Antibody Fv design against an Actinomycetes response regulator transcription factor

Target sequence, possibly a single domain of the protein: MEHLDSGGGLGLSTRDLAVLGMLASGADIAQIASALNYSGRTIKNIIHGITNTLGVNNRTQAVAYVVRAGLL

Starting Fv: VH: QVHLQQSGAELLRPGTSVKMSCKASGYTNPIYLMGWTKQRPGHGLEWIGDILPSDDDTNYNEKFKGKATLTADKSSSTAYMQFSSLTSEDSAIYYCARTEHDLKENEKKEYWGQGTSVTVSS VL: DIILTQDELSNPVTSGESVSISCRSSKSVVSRIGYNLLNWFLQRPGQSPQLLIYLASKRASGVSDRFSGSGSGTDFTLEISRVKAEDVGVYYCQQVRELPVTFGGGTKLEIK

Predicted complex (target, then binder):
Amino acid sequence: MEHLDSGGGLGLSTRDLAVLGMLASGADIAQIASALNYSGRTIKNIIHGITNTLGVNNRTQAVAYVVRAGLL
Amino acid sequence: QVHLQQSGAELLRPGTSVKMSCKASGYTNPIYLMGWTKQRPGHGLEWIGDILPSDDDTNYNEKFKGKATLTADKSSSTAYMQFSSLTSEDSAIYYCARTEHDLKENEKKEYWGQGTSVTVSS
Amino acid sequence: DIILTQDELSNPVTSGESVSISCRSSKSVVSRIGYNLLNWFLQRPGQSPQLLIYLASKRASGVSDRFSGSGSGTDFTLEISRVKAEDVGVYYCQQVRELPVTFGGGTKLEIK
């Protein structure tokens, strides 16, 4: 279970996966912030980290990437 | 459980346009990509592009940019691909494919339509 | 574009045998987070493609455990144990690491 080629120190954390899953479900930043008890600013920072980690330009591309790849 | 029904075969003249459809029925996940793939006899499979209907985000293979237009109607669960300025090189079978990711089951699900045959005659 | 190369099988396969199908990528298909973004499909005669394997080794729902995928980076293998008549068709690998999505040229499986 620890393996699935998750990558080294630039992988996605459990928190990153939760945010990404909600983005994939169509949630906006305010909805994600409310659900996870974070500020909108924190969610924006998390999303920016996710896009950098995946190598995509924005959250829409991150969602498409995850769906196309079957990641999570 | 999901079924993709594509529109019927087309016999067309060069220089015209065609718009084909792909309708999903059955239980569907709201988070999905609809992709389109060309298959010519003896030429394997060539990806045309896909659309993320929630954001109307489209991605095209550069070879088909300006040629293909992908759209979707979420209320009818139908995706469309329009080809313009048809030539004989466009004669092929065109498949739609719906890719869903079930986040609870952590599983990729992919469904393919039966294909639409397009024949462009001179 | 990432080019995927598949070898031909030299001869029809005897029912009940095992067979391996190769796919080589011109560029690594490993995502930035370490997943191999390579899929396998079967297209049976007269049918549309069916997803067999994704993430190089993960079997799609409803696919027989006679199918297994392996490999990483640029070299991948699909193994089919106890080949049956229903396995006849063309096998394609596909990469989704980067756009455009590309497919291999296909490997035809025939049973003698």

Binder residues are marked HC (heavy chain) or LC (light chain), and unmarked residues are the target's. Numbering runs sequentially along each chain and follows no antibody scheme. All structures and binding changes here are computed predictions, not observations.

The site was largely helical. In the starting model, the HC loops covered G21, A24, S25, the face from T60 to R68, and the terminal L72. The LC lay against the N-terminal stretch, N52, G55, Y65, R68, A69 and L71. Each mutant was built on the best design so far, the baseline, and compared with it.

1. HC I31L + HC Y32R came out behind in the prediction, and was dropped. In CDR-H1, the leucine kept S25 but lost A24. The arginine replaced a tyrosine that only grazed V67, and hydrogen-bonded to the L72 backbone. HC N106 lost its own bond to that backbone, so the new bond may have been merely a trade.

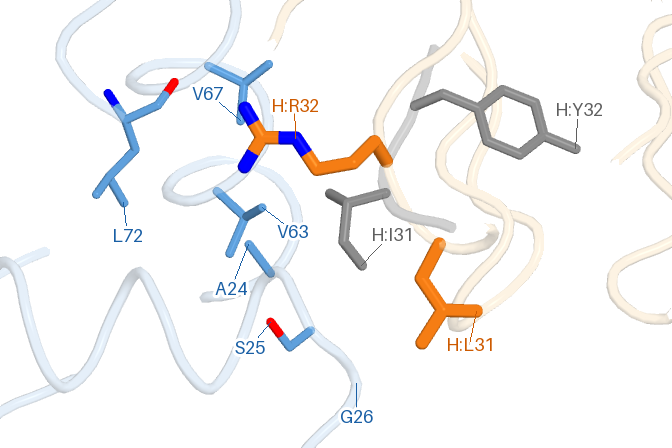
HC I31L + HC Y32R near A24, S25, V67 and L72, with old side chains gray, new ones orange and target residues blue. Throughout, dashed lines are the polar contacts of just the one model drawn; the text goes by what most predictions agree on, which may be fewer bonds.

2. LC I33T + LC Y35T underperformed in silico, leaving the baseline unchanged. These CDR-L1 positions had rested against L12, L4 and L71. The threonines reached L10 and L71, but small polar side chains probably covered this leucine-rich surface less well.

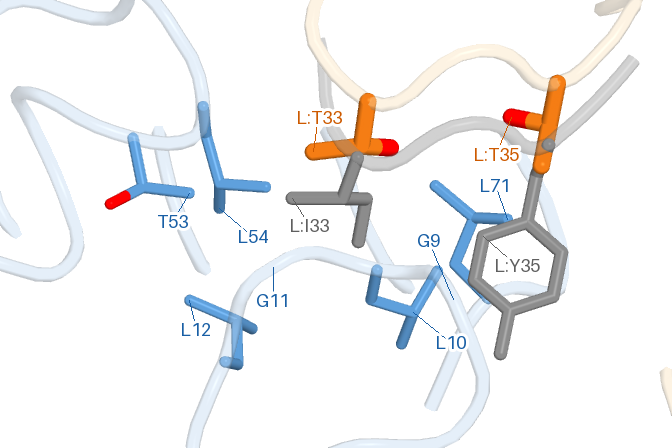
LC I33T + LC Y35T beside L10, L12 and L71.

3. HC L103Y + LC R32D left computed binding about level, and was not kept. The tyrosine in CDR-H3 held G21 but let go of L72. The aspartate in CDR-L1 lost the arginine's hydrogen bond to the N52 backbone and only skimmed the surface nearby. HC I31 gained G26. Either the losses mattered little or something offset them.

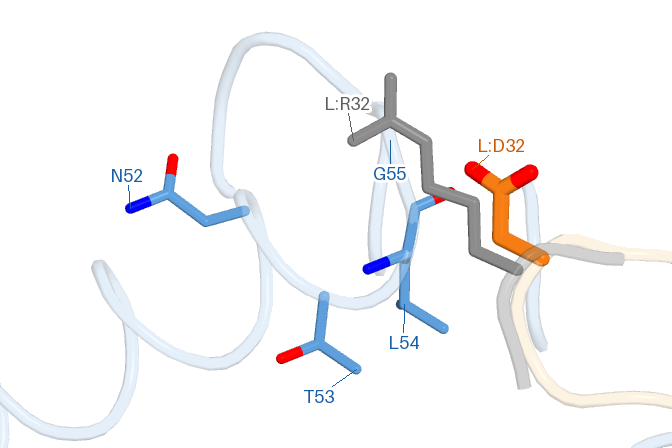
LC R32D next to N52, T53, L54 and G55.

4. HC D50N + LC R32K was predicted to bind far worse, and was discarded. The complex could not be modelled reliably, so the new contacts were unknown. Asparagine removed the CDR-H2 charge that had paired with R68. Since LC R32 had just tolerated a charge reversal, the lost salt bridge was the likelier cause, though neither swap was tested alone.

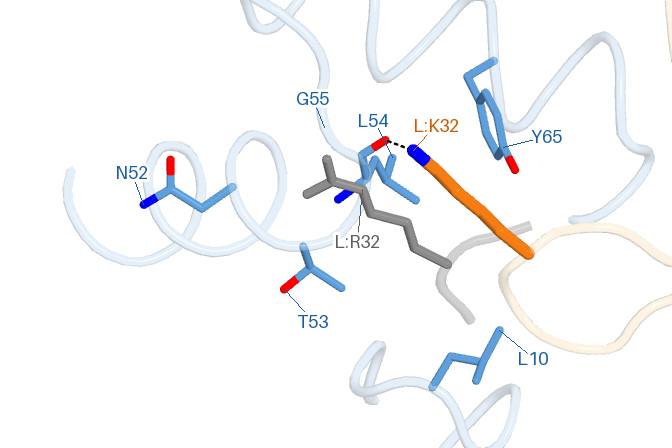
LC R32K with N52, T53, L54 and G55 around it.

5. HC D55I + HC L103F outperformed the baseline in silico and replaced it. In CDR-H2, isoleucine gave up the aspartate's hydrogen bond to T60 and settled against A24, T60 and V63, a patch rich in methyl groups. Nearby, HC L52 gained A64 and V67, and HC S54 bonded to the A24 backbone. The phenylalanine kept L72 but lost G21 in this model. Closer nonpolar contact along CDR-H2 plausibly helped, but the two swaps could not be separated.

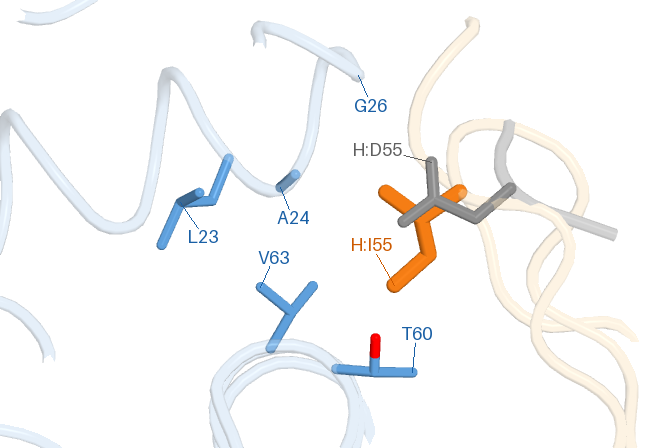
HC D55I near A24, T60 and V63, with the old binder laid onto the new pose.

6. HC K108R + LC K58H made no clear difference to predicted binding, so the baseline stood. In CDR-H3, arginine preserved the lysine's hydrogen bond to the R68 backbone but lost G70. The histidine in CDR-L2 touched M1, where the lysine had no lasting partner. Contact with a probably mobile chain end may have been worth little.

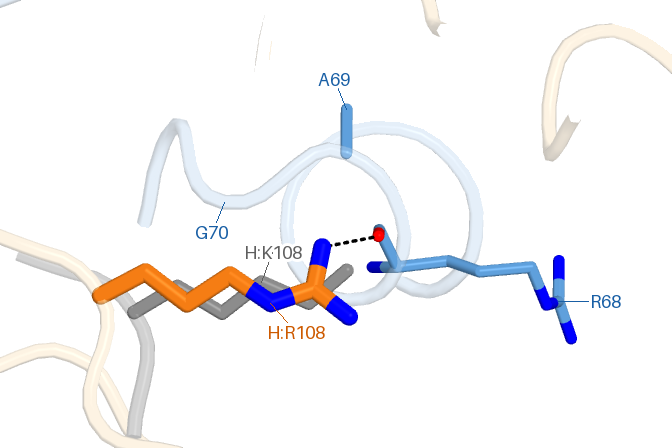
HC K108R alongside R68, A69 and G70.

7. With HC L33Y + LC Y54W, computed binding went down sharply, and the mutant was set aside. The tyrosine in CDR-H1 kept the leucine's contact with R68, added a hydrogen bond to it, and spread onto A64 and V67. The framework tryptophan met G70, which its predecessor had only brushed. However, HC L52 lost A64 and V67. The larger ring at HC 33 may have crowded out its neighbor, though the contacts hardly explained so large a fall.

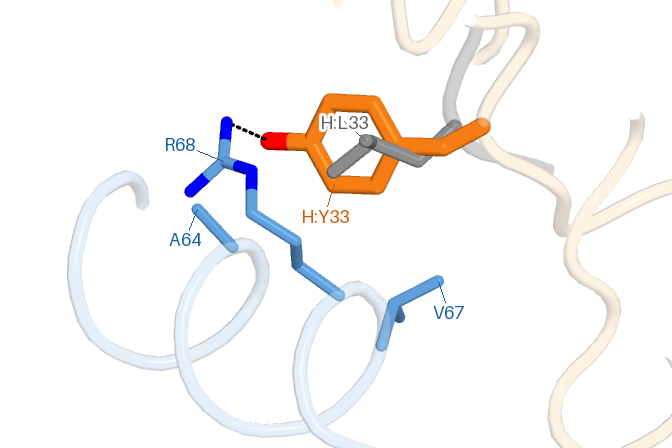
HC L33Y against A64, V67 and R68.

8. HC S54T + LC V101F came out behind in the prediction and was not carried forward. In CDR-H2, threonine retained the serine's bond to the A24 backbone. In CDR-L3, phenylalanine leaned on R68, which the valine had scarcely reached. The contacts showed no loss to explain the result.

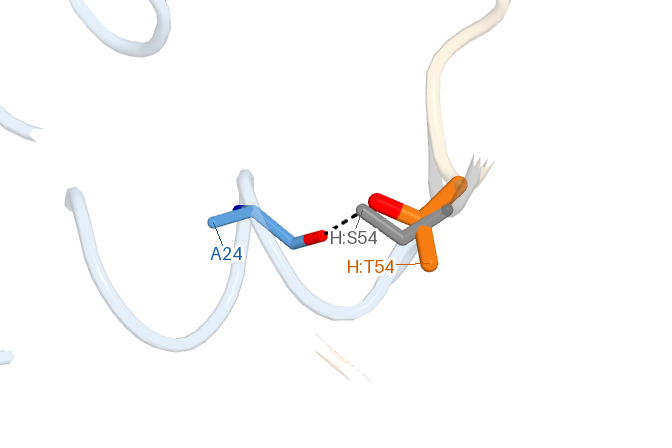
HC S54T beside A24.

9. HC D57Y + HC H101V was predicted to bind better, and became the baseline. The aspartate in CDR-H2 had touched only T60, whereas the tyrosine lay along T60, Q61 and A64. In CDR-H3, valine kept the histidine's contact with L72 and added V67. HC T99 regained V67 and HC F103 picked up G21. Both swaps seemed to suit the mostly nonpolar surface, one with a broad ring and the other with a compact branch.

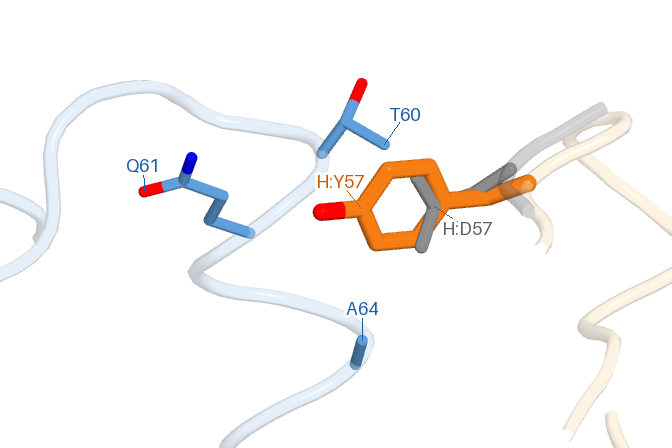
HC D57Y along T60, Q61 and A64.

10. Computed binding went down with HC I55E + HC F103L, and the baseline was retained. Glutamate restored a hydrogen bond to T60 but abandoned A24 and V63, and HC S54 lost its bond to A24. Leucine held G21 and L72 but missed V66, which the phenylalanine now reached. This near reversal of mutant 5 again suggested that nonpolar coverage was worth more than the T60 bond.

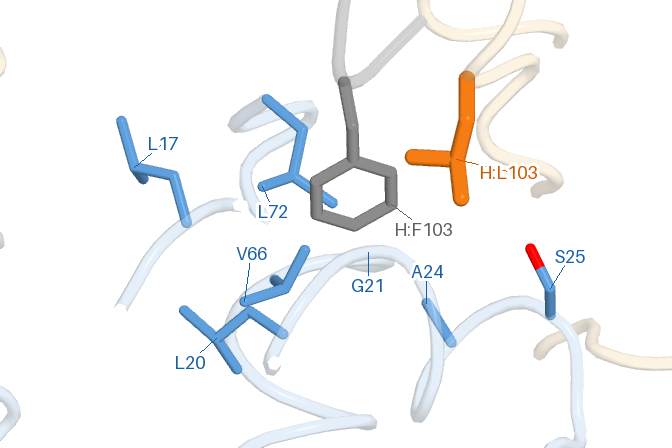
HC F103L among G21, V66 and L72.

11. HC D50T + HC N59G underperformed in silico and was dropped. Neither new CDR-H2 residue stayed in touch with the target. The asparagine had been marginal to R68, but the aspartate had formed the salt bridge, whose loss probably dominated. The LC V96 backbone picked up a hydrogen bond to R68, apparently a poor substitute for a countercharge.

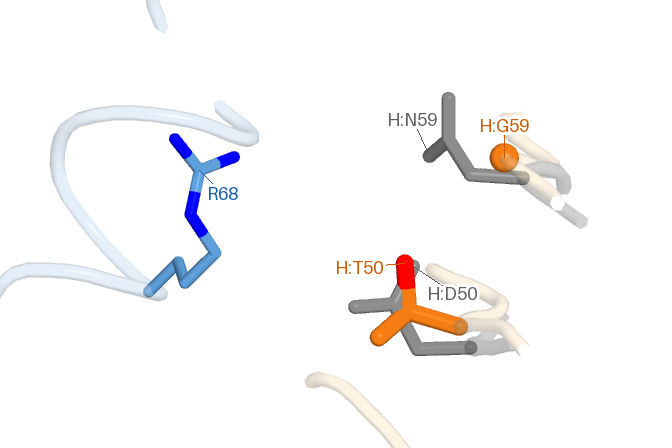
HC D50T + HC N59G near R68.

12. HC K108W + LC Y54R came out ahead in the prediction and was adopted as the baseline. The tryptophan stayed against G70 and bonded to the V67 backbone, where the lysine had bonded to that of R68. The framework arginine turned a glancing contact into a hydrogen bond to the G70 backbone. HC F103 also gained V67. Carbonyls at the end of a helix often lack partners, which may explain why these donors suited the spot. Neither swap was isolated.

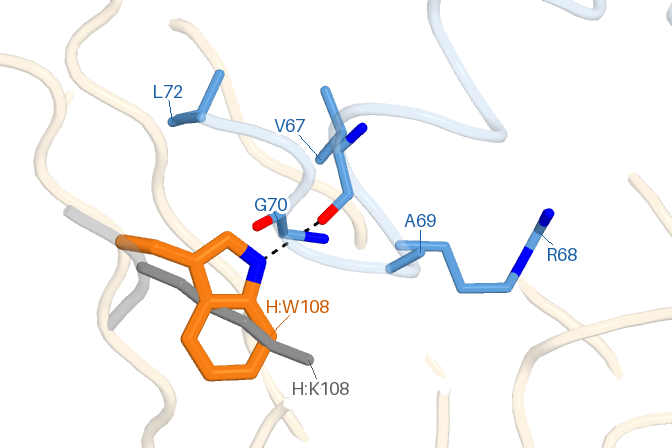
HC K108W near V67, R68, G70 and L72.

13. HC I31V + HC F103L was predicted to bind worse, so the baseline held. The valine kept A24 and added S25. The phenylalanine had by now nestled among L20, G21, A24, V66, V67 and L72, while leucine only grazed G21. HC T99 and HC V101 also came off V67. As in mutant 10, leucine appeared too small for this hydrophobic pocket.

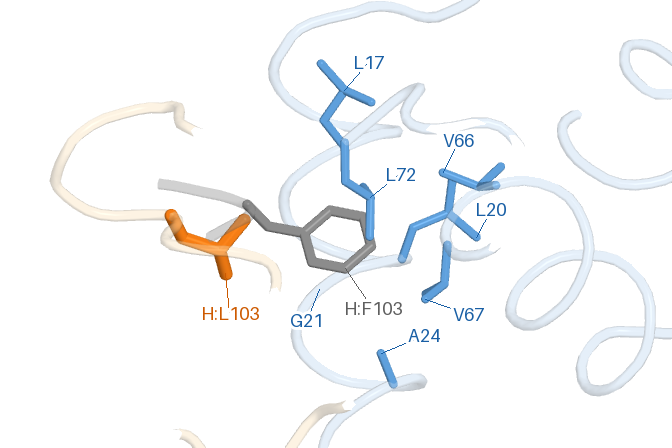
HC F103L amid L20, G21, A24, V66, V67 and L72.

14. LC R32S + LC I33W came out behind in the prediction and was not kept. Serine bonded to the T53 backbone instead of N52's, and lost the arginine's contacts with L54 and G55. Tryptophan gained L54 and a bond to the L10 backbone, but gave up G11 and L71. Given the level result with LC R32D, a poorer fit at LC 33 was a plausible cause.

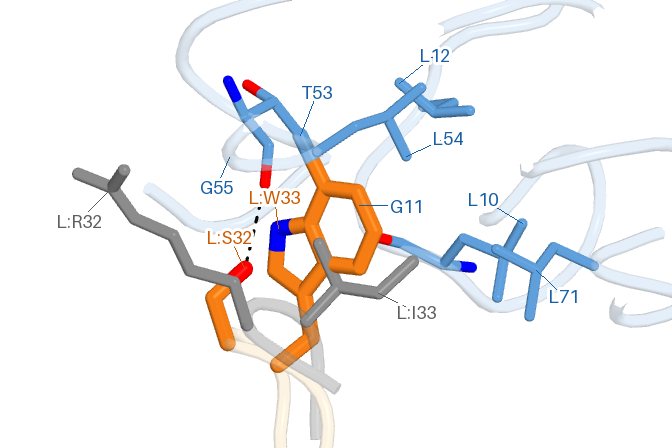
LC R32S + LC I33W near L10, T53, L54 and L71.

15. For HC I31A + HC D50L, computed binding went down, and the baseline stayed. Alanine scarcely reached A24, and leucine could not replace the salt bridge to R68. The backbones of LC V96 and LC R97 bonded to R68, but as in mutant 11, neutral partners did not seem to compensate.

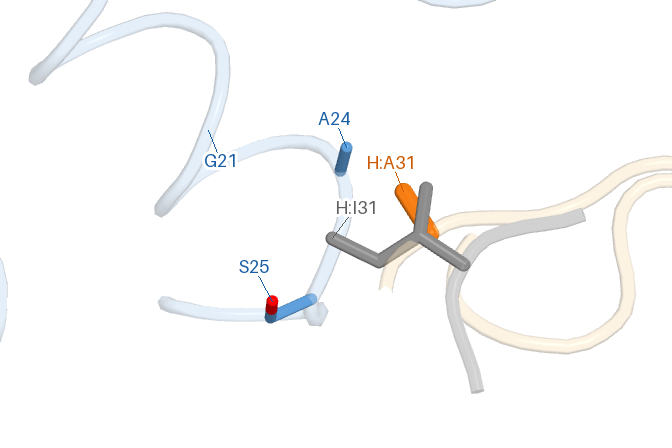
HC I31A beside G21, A24 and S25.

The best design was mutant 12, carrying HC D55I + HC D57Y + HC H101V + HC L103F + HC K108W + LC Y54R. It was predicted to bind far better than the starting Fv, and its interface was modelled with confidence.

Final Fv: VH: QVHLQQSGAELLRPGTSVKMSCKASGYTNPIYLMGWTKQRPGHGLEWIGDILPSIDYTNYNEKFKGKATLTADKSSSTAYMQFSSLTSEDSAIYYCARTEVDFKENEWKEYWGQGTSVTVSS VL: DIILTQDELSNPVTSGESVSISCRSSKSVVSRIGYNLLNWFLQRPGQSPQLLIRLASKRASGVSDRFSGSGSGTDFTLEISRVKAEDVGVYYCQQVRELPVTFGGGTKLEIK

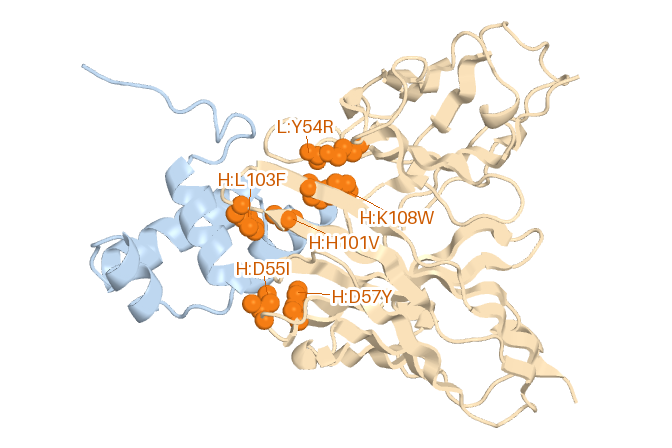
The whole final complex, with the target pale blue, the binder pale orange, and side chains that differ from the start shown as orange spheres.

The predictions favored broad nonpolar coverage of the target's helices around one salt bridge, though every swap was judged as half of a pair. That meant isoleucine at HC 55 against A24, T60 and V63, tyrosine at HC 57 along T60, Q61 and A64, and valine at HC 101 against V67 and L72. Phenylalanine at HC 103 filled the pocket between L20, V66, V67 and L72. Aspartate at HC 50 supplied the countercharge for R68, and every mutant lacking it fell behind. At the helix end, the predictions favored tryptophan at HC 108 and arginine at LC 54 as donors to the V67 and G70 backbones. Isoleucine remained the preferred residue at HC 31 and LC 33.

The changes to avoid, by the same predictions, were neutralizing HC 50, returning an acid to HC 55, shrinking HC 103 to leucine, and putting small polar residues at LC 33 and LC 35. Added bulk at HC 33, LC 33 or LC 101 also appeared only in mutants that fell behind, even when it brought new contacts.